User: How does this 66-residue minibinder sit on its target, a ribosomal protein from Bdelloidea?

Target: MSSTSKISREALHKSVDELLSYSHNKRKRNFIETIELQIILKNYNTLREKRFCGSIRLPYTIRPRHKICLYGDEEHCNEARTNNIPCMTTEDLKRLNKDKKKKRNLEHRYHTFLASETIIRLIPRLLGPGLGKAGKFPTLITHNETLAGKVQQIKSTLRVQLKKHANINVAIGHVNMTIEQVMINTNMSINFIIQLLRKKWANIEKIFIKSTMGKCHRLY

Starting design: SEEEVRAIRRTLRRYERLYEFFLEVLREAEAIDDDDDEDLVDYIFWPRMVLQQIEQYWRATFALLN

The two are predicted to dock like this:
Amino acid sequence: MSSTSKISREALHKSVDELLSYSHNKRKRNFIETIELQIILKNYNTLREKRFCGSIRLPYTIRPRHKICLYGDEEHCNEARTNNIPCMTTEDLKRLNKDKKKKRNLEHRYHTFLASETIIRLIPRLLGPGLGKAGKFPTLITHNETLAGKVQQIKSTLRVQLKKHANINVAIGHVNMTIEQVMINTNMSINFIIQLLRKKWANIEKIFIKSTMGKCHRLY
Amino acid sequence: SEEEVRAIRRTLRRYERLYEFFLEVLREAEAIDDDDDEDLVDYIFWPRMVLQQIEQYWRATFALLN
Repeated sequence: MSSTSKISREALHKSVDELLSYSHNKRKRNFIETIELQIILKNYNTLREKRFCGSIRLPYTIRPRHKICLYGDEEHCNEARTNNIPCMTTEDLKRLNKDKKKKRNLEHRYHTFLASETIIRLIPRLLGPGLGKAGKFPTLITHNETLAGKVQQIKSTLRVQLKKHANINVAIGHVNMTIEQVMINTNMSINFIIQLLRKKWANIEKIFIKSTMGKCHRLY
Repeated sequence: SEEEVRAIRRTLRRYERLYEFFLEVLREAEAIDDDDDEDLVDYIFWPRMVLQQIEQYWRATFALLN
């Protein structure tokens, strides 16, 4: 809570406690609910403001079941197979480019794609605008990083994009987290989003937190 | 060593060329007038994210020279 100062620790703790208690009563054996942060903006002209994006790595995993696929060169694909990470070679991508059905299936199967620095230049031409339009253009990975480490980084990274609407909806965690873990991710997420806004807190009208199946809990 | 410095500088040039490439991808995407299409906005968004990543890699690699 420390650096945000606009949201009391007690209020956040109470809201998170109620949110998690409600979710645990819903018999969620088939899936893990996401915890989302909803921020309603004010004093923000969507027609005049430059659309922005940013990312920050949170201390705790946001989506533990996040599915990642690598478009890799030979070295990265060998590493991927060792770590049981799905991968595709350049030749696989060339075959995929010819088959719109398989391309669409790939886009739906995986949440995030990685691409080796050595082949990422080929991706726009090989896969076309479809991946970009689906928001799934690959994230870059270099040979100075481990594949397993990058995968964990992605699962813990909050991505914020302000679109046409003056609302920000982002996933910050899941219901199997402890109250403290949720509070830490929430505070860091709010602080990060505030720093992206031109007028900081003056741009914030309301803040809510909710689980997938639960009601909104007002934080601000 | 001189070998390490040369390797680092080669890596920096590689990132610079990659950055220039994705600037062109971004310019091409921005030329598609789009303001009312949310999917097209996402299309512009992703090249910007790649450019930010390349810049981060460039900065980290440059720091090795210091």

Model: All structures and outcomes here are computed, not measured. The binder's first helix lies against target Glu117, Ile120 and Arg121, and the following loop reaches target Arg51 and Lys164. Its second helix stretches from there past target Cys53 and Phe137 to Leu140 and Glu145. This design is our initial template, the best so far, on which mutations are made.

User: Would Y43T leave it binding any differently?

Model: No, predicted binding is essentially the same, so the template stays. Binder Tyr43, in the second helix, rests against target Pro129, whereas threonine only grazes Pro129 and Gly132. The ring seems dispensable in this design.

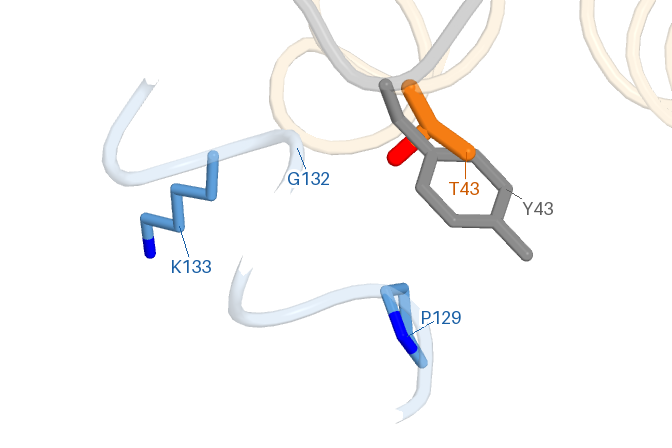
Y43T near target Pro129, Gly132 and Lys133, with the old side chain gray, the new one orange and target residues blue. Dashes in these pictures mark polar contacts in a single prediction; a bond that most other predictions lack is treated as absent in the text.

User: Does F22L/V41A leave binding unchanged?

Model: No, predicted binding goes down. Binder Phe22, in the first helix, touches target Ile120, and Val41, in the second, meets target Arg51. The variant cannot be placed reliably. Smaller side chains may lose useful packing, but neither mutation is isolated.

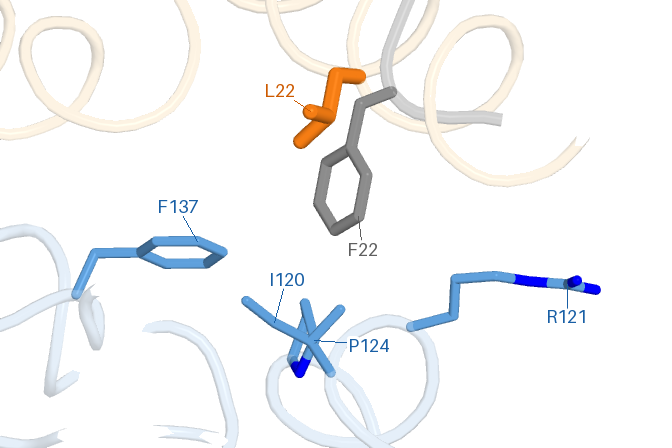
F22L beside target Ile120, Arg121, Pro124 and Phe137.

User: Does Q52M/Q53Y cost us anything?

Model: Yes, some predicted binding is lost. In the second helix, binder Gln52 only brushes target Cys53, while Gln53 hydrogen-bonds to the backbone of target Leu140. Tyrosine may fit that spot poorly, though the variant's placement is uncertain and methionine could share the blame.

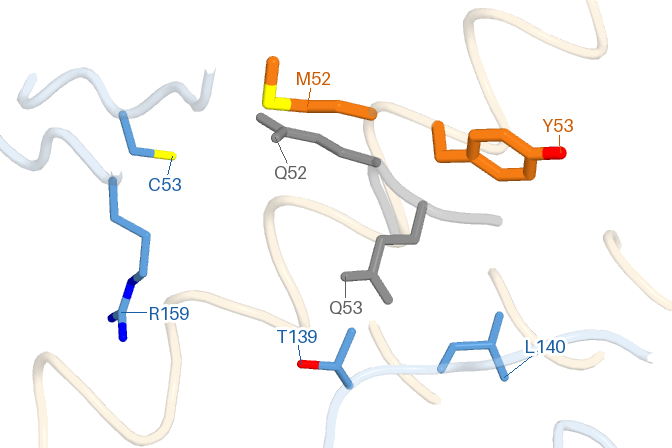
Q52M/Q53Y with target Cys53, Thr139, Leu140 and Arg159.

User: If Y15F were made, would binding suffer?

Model: No, it is expected to hold steady, and the template keeps Tyr15. Removing this first-helix hydroxyl removes a hydrogen bond to target Glu117, but phenylalanine lies against Glu117 and Thr142, and binder Phe45 gains contact with target Arg159. The ring may be enough.

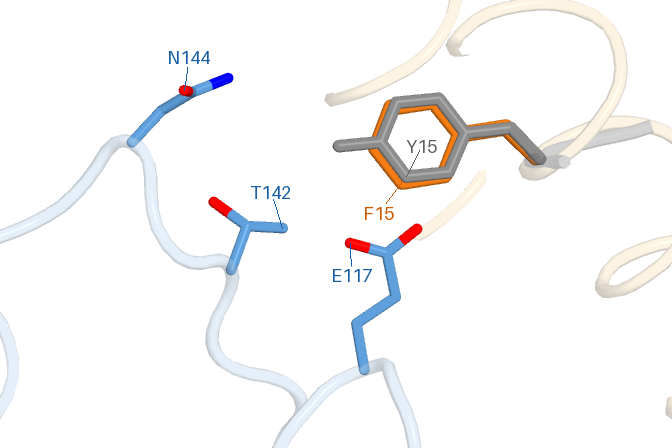
Y15F beside target Glu117, Thr142 and Asn144.

User: Does the E38D/Q53E variant bind more tightly than the template?

Model: Yes, it is predicted to, and it becomes the template. Shortening binder Glu38, early in the second helix, drops its contact with target Lys164. Binder Glu53 keeps the bond to the backbone of target Leu140 and leans on Thr139; a carboxylate is a good acceptor for a backbone NH. Binder Tyr15 also gains a hydrogen bond to target Asn144, while Leu18 and Phe45 reach target Leu140 and Leu162, respectively. Either mutation could be responsible.

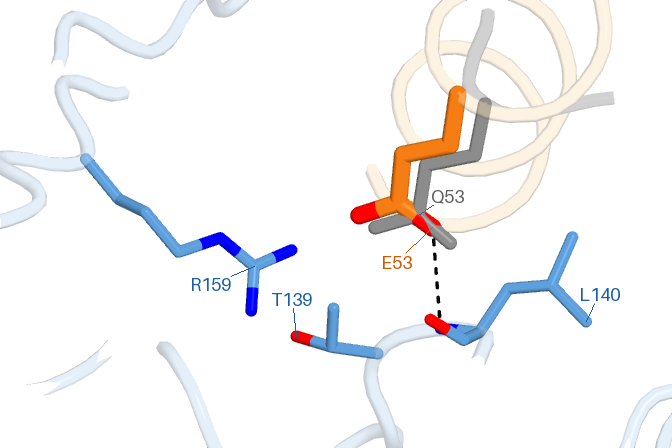
Q53E with target Thr139, Leu140 and Arg159.

User: Would D39Y make this template bind any differently?

Model: Yes, more strongly in the prediction, so Tyr39 is carried forward. Binder Asp39, in the second helix, skims target Gly132 and Lys133, and tyrosine finds no consistent partner at this step, so its own contacts don't explain the gain. Nearby, binder Asp37 now meets target Lys163 and Lys164, and binder Leu40 meets target Arg51.

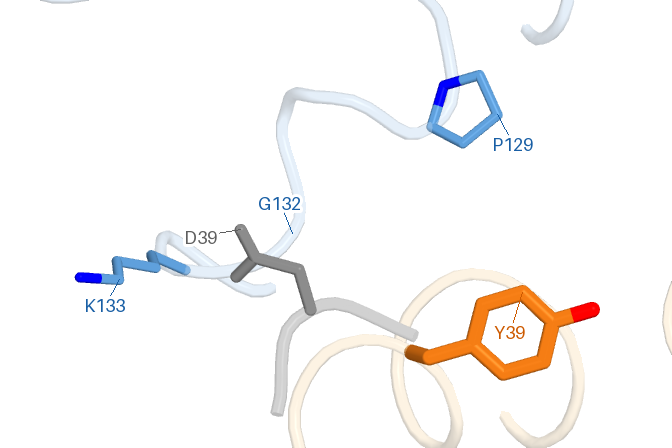
D39Y near target Pro129, Gly132 and Lys133.

User: Does R14M/E53V leave binding unchanged?

Model: No, predicted binding falls sharply. Binder Arg14, in the first helix, forms a salt bridge with target Glu117, and Glu53 bonds to the backbone of target Leu140. No dependable structure emerges, but neither nonpolar side chain could make those bonds, which plausibly explains the loss.

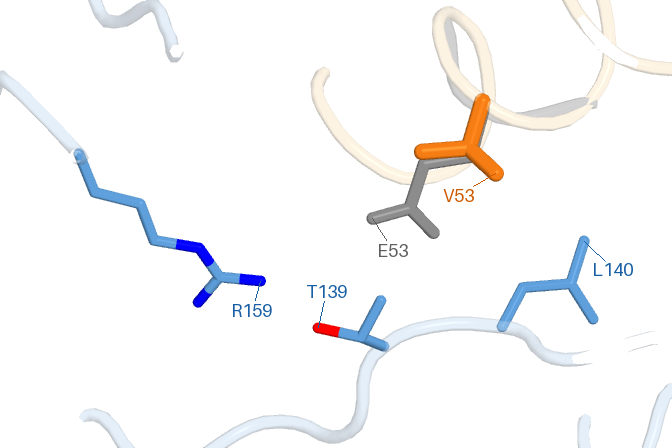
E53V laid onto the earlier design's pose, with target Thr139, Leu140 and Arg159.

User: Does F45M/P47A cost any binding?

Model: No, it brings a large predicted gain and becomes the template. Binder Met45 touches the same target residues as Phe45: Arg51, Phe52, Cys53 and Gln161. Binder position 47 has no lasting target contact before or after. Alanine may steady the second helix where proline strains it, and flexible methionine may fit better, but their effects aren't separated. Elsewhere, binder Arg14, Tyr15 and Phe21 add packing against target Glu117, Asn144 and Pro124, respectively, while binder Leu18 leaves target Ile120 and binder Asp37 loses its lysine contacts.

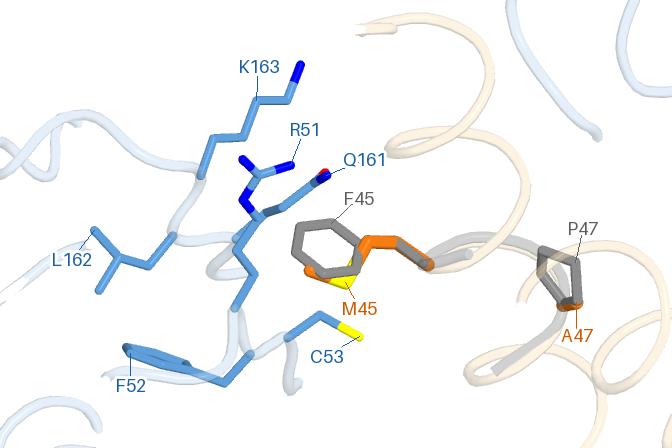
F45M/P47A with target Arg51, Phe52, Cys53 and Gln161.

User: Does the I32L variant bind more tightly?

Model: No, computed binding is essentially unchanged, and Ile32 stays. Either side chain in this binder loop covers target Pro129, as suits such similar hydrophobic residues. Binder Tyr15 loses its packing against target Asn144 without evident cost.

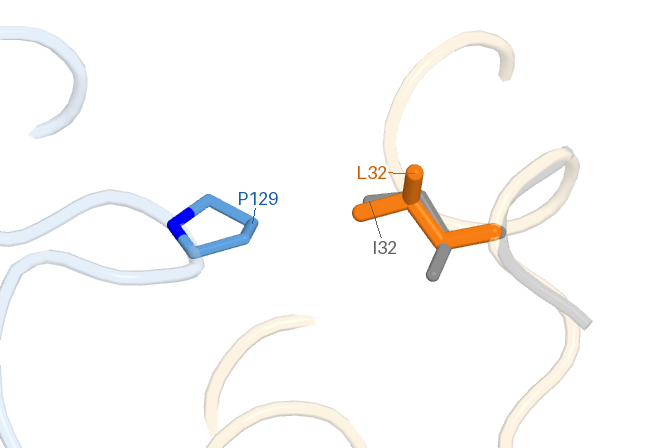
I32L beside target Pro129.

User: Would V50W/I54E make any difference to binding?

Model: Yes, it is predicted to be far weaker. In the second helix, binder Val50 sits against target Ile120, and Ile54 lightly touches target Leu140. The variant's arrangement is unresolved; tryptophan may crowd this hydrophobic patch, and glutamate may bring an unwelcome charge.

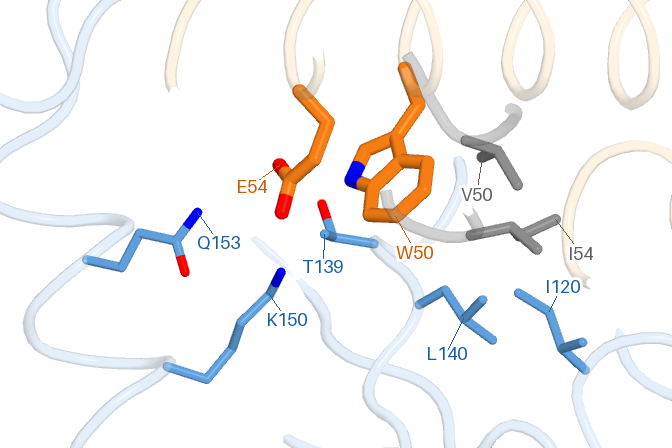
V50W/I54E with target Ile120, Thr139, Leu140 and Lys150.

User: Does Y39D/D42M leave binding as it is?

Model: No, modelled binding goes down. In the current template, binder Tyr39 hydrogen-bonds to the backbone of target Leu127 and nestles among Leu127, Gly132, Lys133, Ala134 and Phe137. Aspartate keeps only Lys133. A turn along the helix, binder Asp42 has a hydrogen bond to target Gln161 and a salt bridge to Lys163, whereas methionine merely touches Gln161. A new salt bridge from binder Asp38 to target Arg51 apparently cannot compensate.

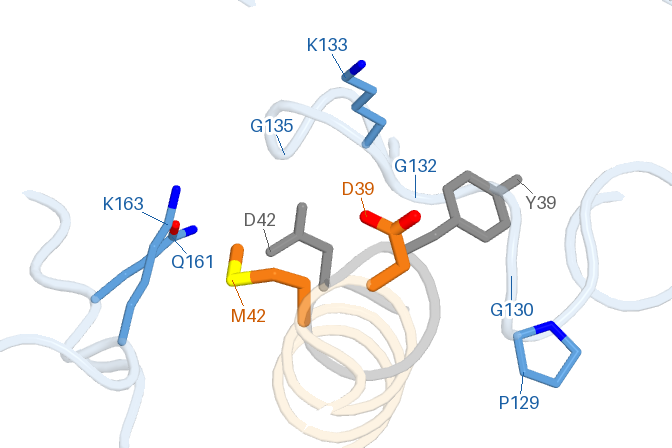
Y39D/D42M with target Gly132, Lys133, Gln161 and Lys163.

User: Does V41H/Y43W cost us anything?

Model: Yes, predicted binding drops. Binder His41 meets target Arg51 as valine does. Binder Trp43 keeps tyrosine's present contacts with target Pro124, Gly128, Pro129 and Phe137, and adds Leu127. The contacts don't account for this loss.

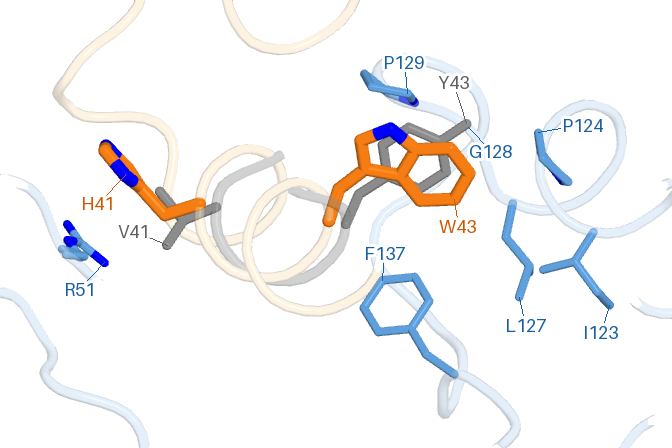
V41H/Y43W with target Arg51, Pro124, Leu127, Pro129 and Phe137.

User: With Y39M/M45Y, would binding suffer?

Model: Yes, it is expected to. Binder Met39 retains target Lys133, Ala134 and Phe137 but loses Gly132 and Leu127, including the backbone bond. Binder Tyr45 keeps methionine's partners and adds hydrogen bonds to the backbone of target Arg51, Phe52 and Leu162. Losing Tyr39 may outweigh those bonds, or a ring may suit position 45 less well.

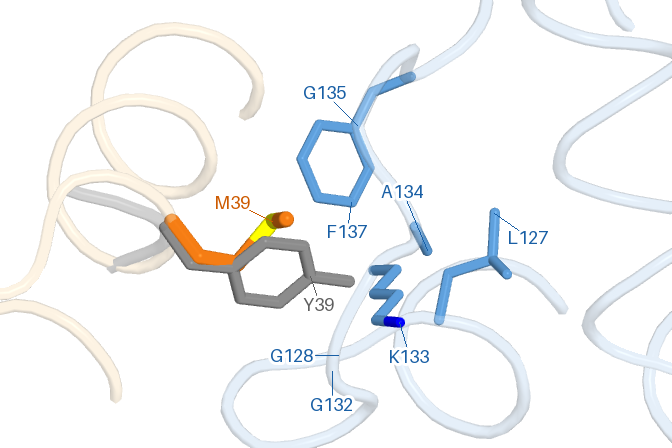
Y39M among target Leu127, Gly132, Lys133, Ala134 and Phe137.

User: Does the R14Y/L18Y variant bind more tightly than the template?

Model: No, predicted binding is much weaker. Binder Arg14 pairs with target Glu117, and Leu18, a turn along the first helix, fits among target Glu117, Arg121 and Leu140. The variant has no trustworthy placement; lost charge, added bulk or both could be the cause.

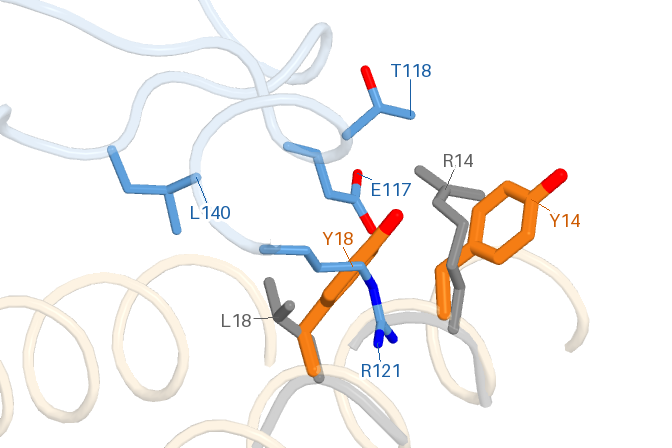
R14Y/L18Y laid onto the earlier design's pose, with target Glu117, Arg121 and Leu140.

User: Would L18K alone change the binding?

Model: Yes, it weakens greatly in the prediction. Binder Leu18's contacts with target Glu117, Arg121 and Leu140 give way to an uncertain arrangement. Although lysine might pair with Glu117, it probably puts charge where nonpolar packing is needed, beside the positive Arg121.

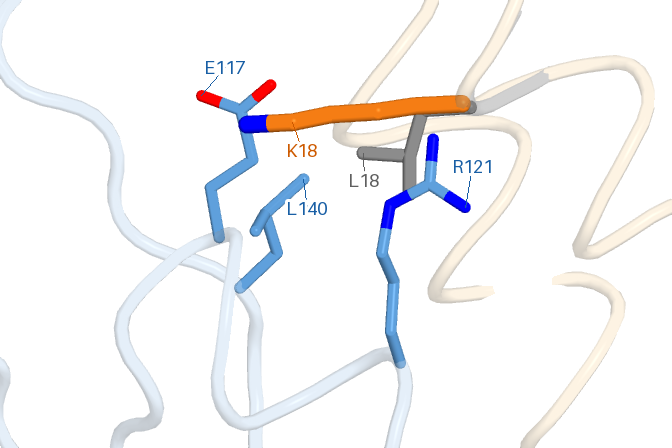
L18K laid onto the earlier design's pose, with target Glu117, Arg121 and Leu140.

User: Which design comes out best?

Model: The one carrying E38D/D39Y/F45M/P47A/Q53E, with a confidently modelled interface and far stronger predicted binding than the start.

Final design: SEEEVRAIRRTLRRYERLYEFFLEVLREAEAIDDDDDDYLVDYIMWARMVLQEIEQYWRATFALLN

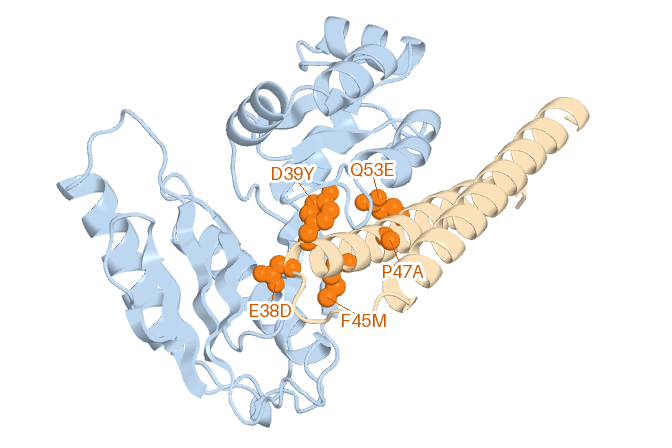
The whole final complex, with the target pale blue, the binder pale orange and side chains that differ from the start as orange spheres.

User: What does this target want from a binder?

Model: On the binder's first helix, the predictions favor a medium-sized hydrophobic residue at 18, where lysine alone is very costly. Paired mutations also point to Arg14 opposite target Glu117, and Phe22 against target Ile120.

On the second helix, they favor Tyr39, an improvement by itself, beside the target loop around Gly132. With less certainty, since these mutations come in pairs, they favor Asp42 facing target Gln161 and Lys163, flexible Met45 with helix-friendly Ala47, compact valines at 41 and 50, and Asp38 together with Glu53, an acceptor for the backbone of target Leu140. Binder Trp46 and Tyr57 pack broadly and bond to the target backbone, though no step tests them.

Modest changes at binder positions 15 and 32 appear tolerated, as does Thr43 in the starting design. The predictions argue against adding charge or large rings around binder positions 18, 50 and 54, and against making 14, 42 and 53 nonpolar.